# Editing a helical minibinder against a Kribbella kinase

The site on this putative kinase from Kribbella poses a familiar chemical problem: its helices and strands expose leucine, isoleucine and tryptophan right beside charged side chains. A binder has to cover the greasy surface without burying a charge that lacks a partner.

Target sequence: MTRQPTLFLTVGLPCTGKTTAARRIEIEHQALRLTKDEWVKALYGHENPPAAQRVIEGRLIQIGLRSLELGNNVVIDYGLWSRDERSALRQAAADIGAKVEMRYFELAATEQRKRLDQRQAEAPHTTWPMSDEELAEWAASIDIPTPGELDGTEPIDDPPAGFATWAEWRNHHWPPTAS

Starting binder, 74 residues: DKNSKERREFVIAAQDLMDAAEEAAEYGIDFKEGKDLLEFLVAYANGRSPKDYEEFSELVEDLKKEIKEAKKKK

Structure prediction before any mutation:
Amino acid sequence: MTRQPTLFLTVGLPCTGKTTAARRIEIEHQALRLTKDEWVKALYGHENPPAAQRVIEGRLIQIGLRSLELGNNVVIDYGLWSRDERSALRQAAADIGAKVEMRYFELAATEQRKRLDQRQAEAPHTTWPMSDEELAEWAASIDIPTPGELDGTEPIDDPPAGFATWAEWRNHHWPPTAS
Amino acid sequence: DKNSKERREFVIAAQDLMDAAEEAAEYGIDFKEGKDLLEFLVAYANGRSPKDYEEFSELVEDLKKEIKEAKKKK
């Protein structure tokens, strides 16, 4: 019998180990790995993400959802800071009959301080000290998944006002075309 | 059965393209054809048959050769 495919979602801030985990999922579960930052780097070098980043994300999602439909595991390694983004993908997987495994990657404030202090000590001329307030602003930028979201027992939210379906919201948020 | 073979070929092509993007990113290689190849694959994922889909495999192979040659120069 063909196994039910799994959509893996890695959730977290930059530098939390989420891409390392996504690479492990790719190998261990033979999953198609969709790491958006690789595409940004490949197309635009090491600069800040371009204005068209959401289009790249949307294109990769369409490829990933098709792979799920064909029975293959997929990992989306985007960060997925908003609960709406995660709900849209949970609904897309449910519509396909795929499982969702969400993995949240975080650093405690003390661990963040340790890593920043180590970077400053190792490269004092090329790094900037970061205040505890700045670290807190990063952490506040993410909708922290609830335990029920992480284990899949919490019902998927309804789409935001103005959208009849999560597919409609997804195409608005992650348009697959540039213009 | 025949449709299953064509659909599995999509997943292999997608994996090959993602691997090429990863290598390009890791080695700082210019991935100029990447936008066109990604759009080509998206059209296939949406159930549309692009007129020139037969070229996709050749373009991905050409890209892999380009990356391999760039890696030798590093």

All structures and outcomes here were computed, and none was measured in an experiment. Every edit was made to the binder, and each variant was built on and compared with the running best, initially the starting design.

## A to Y at position 21, L to R at 38, E to F at 39

Binder A21 and L38 lay against target W39. L38 also touched target R59, which formed a salt bridge with binder E39. The variant was a much poorer predicted binder, with no reliable pose. Losing the bridge while bringing arginine near another arginine may have contributed.

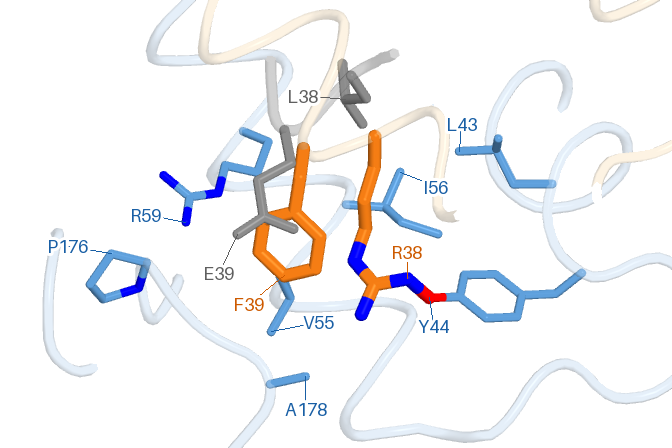
L to R at position 38 and E to F at 39 near target I56 and R59, with old side chains gray, new ones orange and target residues blue. The close-ups each come from a single predicted structure, whose polar contacts are dashed; the description keeps to bonds found in a majority of the models.

## A to V at position 14, F to M at 31, A to E at 45

Binder A14 met target L32, loop residue F31 covered target W39 and A42, and A45 touched target R66. These edits were predicted to destabilize the complex greatly. No dependable placement emerged, leaving the cause unresolved.

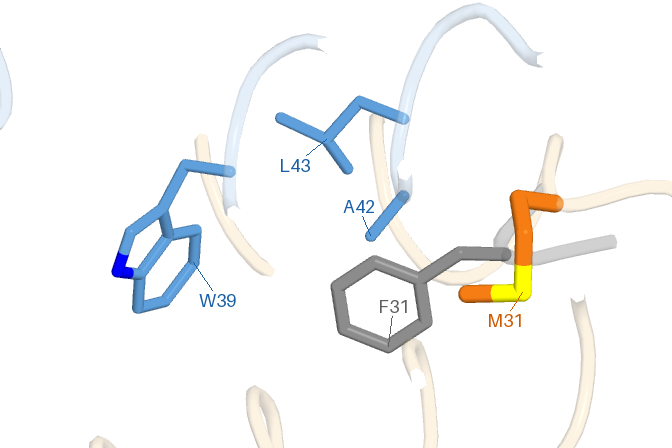
F to M at position 31, beside target W39, A42 and L43.

## F to R at position 10, A to R at 24, L to W at 38

Binder F10 rested on target I63, R66 and L70, A24 grazed target A42, and L38 contacted target W39 and R59. The result was a far poorer predicted binder that could not be placed reliably. Charge on a greasy patch or an oversized ring could be responsible.

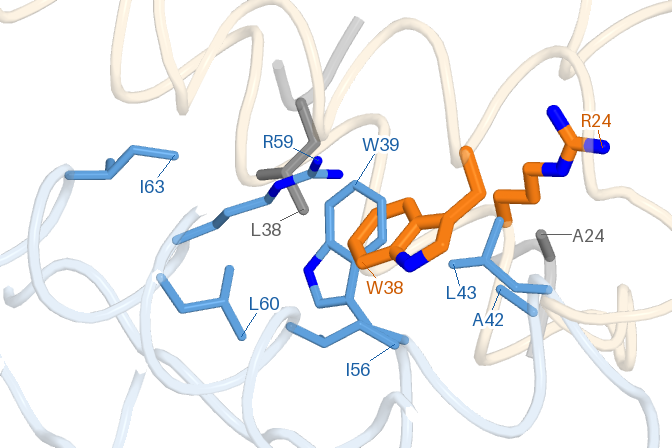
L to W at position 38 and A to R at 24, overlaid on the earlier pose near target W39, A42 and R59.

## F to L at position 10, Q to R at 15, L to F at 38

In the binder's first helix, F10 covered target I63, R66 and L70, and Q15 leaned on target L32. In the second, L38 met target W39 and R59. This variant was a better predicted binder and became the running best.

L10 now sat against target R66 and S67. R15 formed a salt bridge with target E26 and a hydrogen bond to the backbone of target A31. F38 reached target W39, L43, I56, R59, L60 and I63. Both the polar anchor and the fuller hydrophobic packing plausibly helped, though their shares cannot be separated here.

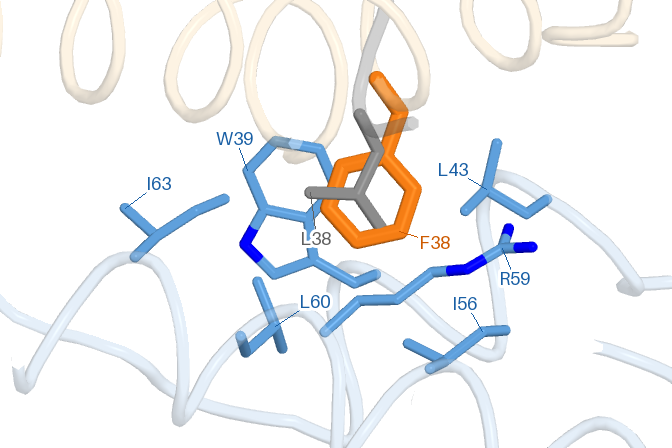
L to F at position 38, among target W39, L43, I56, R59, L60 and I63.

## L to N at position 17

Binder L17, in the first helix, lay against target W39. This single edit was predicted to destabilize the complex severely, and no credible pose remained. A small polar amide is probably poor cover for an indole ring, and asparagine also favors helices less than leucine does.

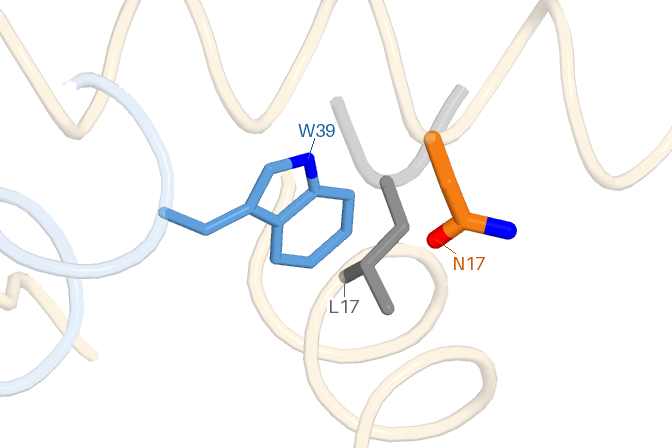
L to N at position 17, next to target W39.

## A to T at position 14, E to K at 58, K to A at 73

Binder A14 touched target L32, while E58 and K73, in the third helix, had no lasting target contact. Together the edits were predicted to stabilize the complex, and all were carried forward.

T14 kept target L32 and added W39, perhaps by filling a small gap. K58 and A73 stayed clear of the target, but indirect contributions from them cannot be excluded.

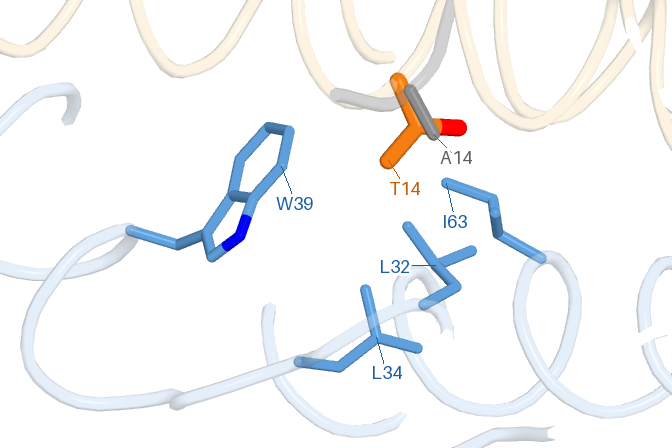
A to T at position 14, with target L32, L34, W39 and I63.

## F to V at position 38

Binder F38 spanned target W39, L43, I56, R59, L60 and I63. Valine made a poorer predicted binder. It retained only target W39 and R59, and new contacts elsewhere, including binder L10 with target I63, did not compensate. This isolated edit suggests that the ring's reach matters.

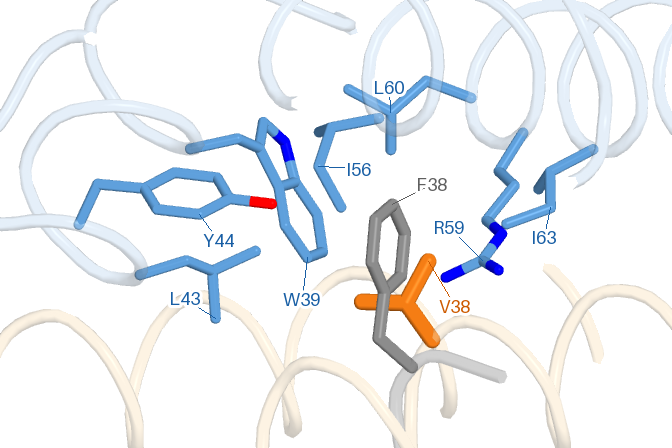
F to V at position 38, facing target W39, L43, R59 and I63.

## R to H at position 15, F to I at 38, E to W at 39

Binder R15 held target E26 and A31, F38 filled the hydrophobic patch, and E39 paired with target R59. A large predicted destabilization of the complex followed, without a trustworthy pose. Giving up both salt bridges along with the ring was probably too costly.

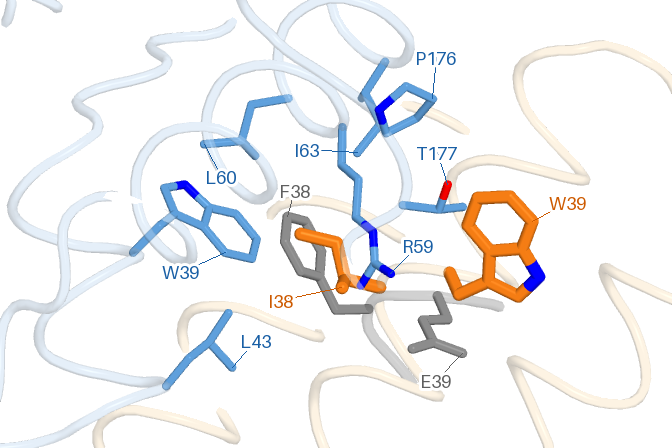
F to I at position 38 and E to W at 39, near target W39, R59 and I63.

## K to R at position 35, F to R at 38, E to P at 39

Along the binder's second helix, K35 touched target Y44, F38 occupied the hydrophobic patch, and E39 bridged to target R59. This was a far poorer predicted binder, lacking any convincing placement. Arginine may have been buried unpaired, and proline may have distorted the helix.

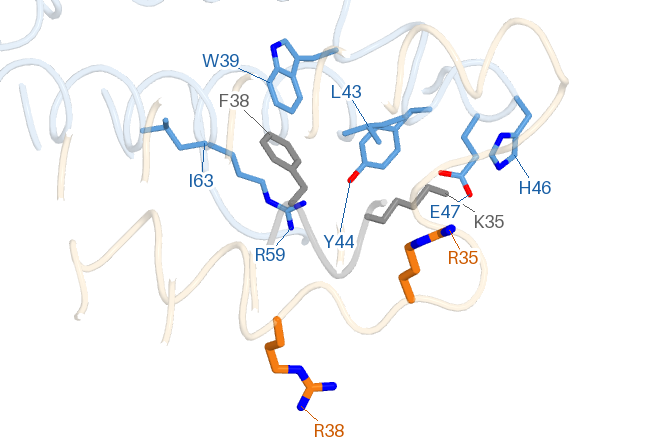
F to R at position 38 and K to R at 35, overlaid on the earlier pose beside target W39, Y44 and R59.

## A to K at position 21, F to M at 31, K to R at 35

Binder A21 skimmed target A42 and L43, F31 rested on target L43, and K35 on target Y44. The complex was predicted to be strongly destabilized.

K21 contacted target A42. R35 kept target Y44, adding a salt bridge to target E47 and a hydrogen bond to the backbone of target L43. M31, however, had no lasting contact. Lost aromatic packing or a crowded lysine may have outweighed the new polar bonds.

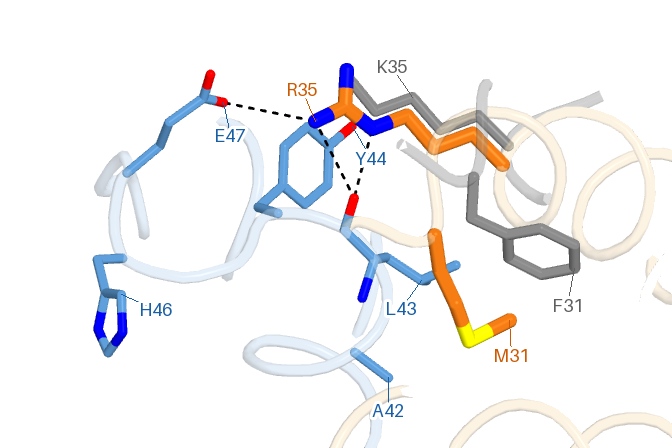
K to R at position 35 and F to M at 31, near target L43, Y44 and E47.

## R to N at position 15, F to L at 38, E to M at 39

Binder R15 and E39 paired with target E26 and R59, respectively, and F38 covered the hydrophobic patch. The variant was a poorer predicted binder. N15 only brushed target L32, L38 reached just target W39 and R59, and M39 touched R59 without a charge to offer. Any of these losses could account for the decline.

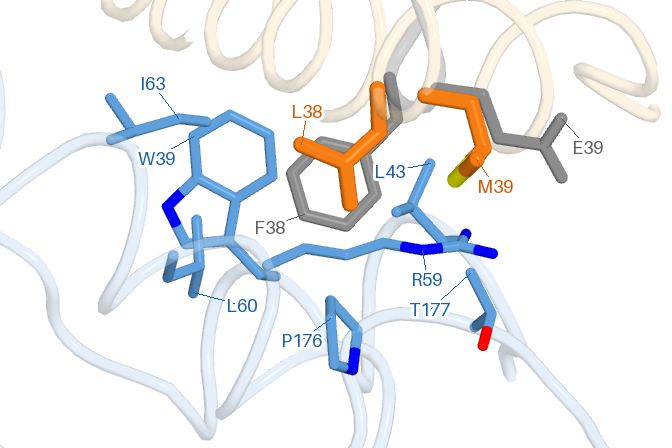
F to L at position 38 and E to M at 39, with target W39, R59 and I63.

## D to M at position 30, K to R at 35, L to E at 41

Binder D30 had no regular target partner, K35 met target Y44, and L41 lay on target I63. The edits were predicted to destabilize the complex heavily, and the pose became unreliable. A carboxylate against isoleucine is one plausible cause.

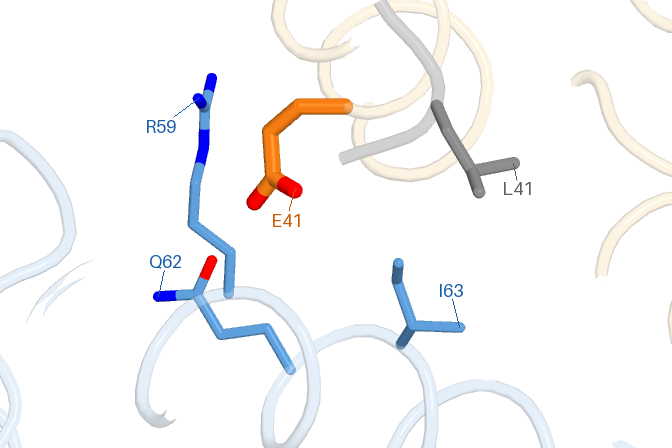
L to E at position 41, beside target R59, Q62 and I63.

## R to Y at position 7, R to K at 15, F to N at 38

Binder R7 lay along target L70, G71 and N72, with a backbone hydrogen bond to N72. R15 anchored on target E26 and A31, and F38 sat in the hydrophobic patch. A much poorer predicted binder resulted, with no dependable pose. Asparagine seems ill suited to that patch, although it was not tested alone.

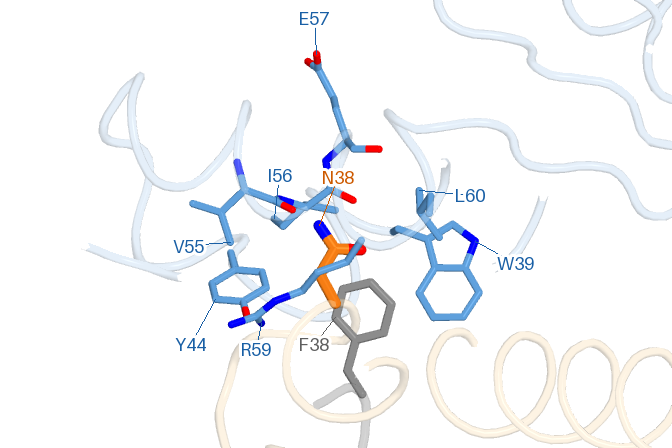
F to N at position 38, overlaid on the earlier pose near target W39, I56, R59 and L60.

## R to E at position 7, L to E at 10, E to I at 39

Binder R7 contacted target L70 through N72, L10 met target R66 and S67, and E39 paired with target R59. Predicted destabilization of the complex was severe, and no reliable placement was found. The acids may have spoiled packing while isoleucine removed a salt bridge.

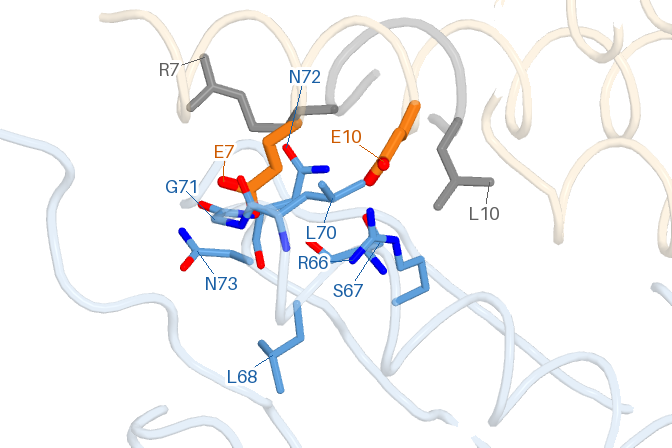
R to E at position 7 and L to E at 10, overlaid on the earlier pose by target R66, S67, L70 and N72.

## I to K at position 12, R to Q at 15, E to Y at 33

Binder I12 and E33 made no persistent target contact, whereas R15 bonded to target E26 and A31. This combination was a poorer predicted binder. K12 and Y33 stayed off the target, and Q15 merely grazed target E26 and L32, so the lost arginine anchor is the likeliest explanation.

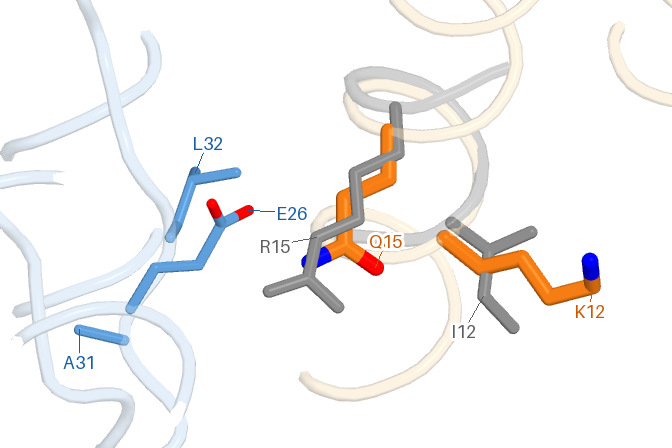
R to Q at position 15 and I to K at 12, with target E26, A31 and L32.

## A to E at position 25

Binder A25, in the first helix, made only glancing contact with target A42. Glutamate was predicted to stabilize the complex and was kept. E25 just brushed target K41. Charge attraction is conceivable, but no salt bridge appeared, and the contacts do not explain the gain.

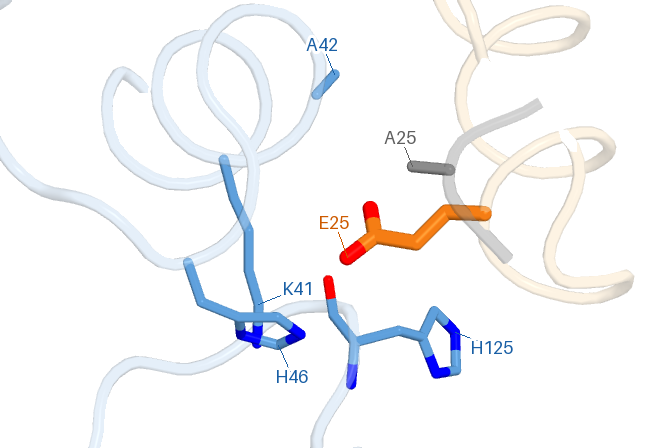
A to E at position 25, near target K41 and A42.

## What this target wants from a binder

That last variant was the overall best and a far better predicted binder than the start. It carried the new residues L10, T14, R15, E25, F38, K58 and A73.

Final sequence: DKNSKERRELVIATRDLMDAAEEAEEYGIDFKEGKDLFEFLVAYANGRSPKDYEEFSKLVEDLKKEIKEAKKAK

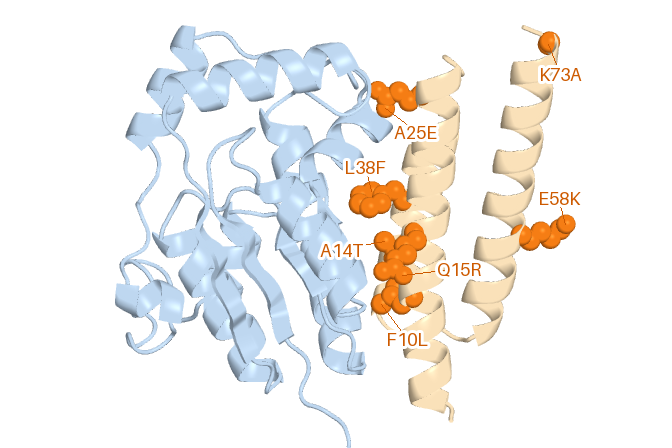
The final complex, with the target pale blue, the binder pale orange and the changed side chains as orange spheres.

The predictions favor a hydrophobic core around target W39 and I63. The clearest evidence is for binder F38, which reaches farther than valine, and L17, which covers target W39. Binder T14, M18, F31 and L41 extend that core, while R7 and L10 pack along the stretch from target R66 to N72.

At the edges, the predictions favor binder R15 paired with target E26, and binder E39 with target R59, though neither was edited alone. Glutamate is also preferred to alanine at binder position 25, for unclear reasons. They argue against shrinking F38, putting polar or charged side chains at binder positions 17, 38 or 41, and giving up those salt bridges.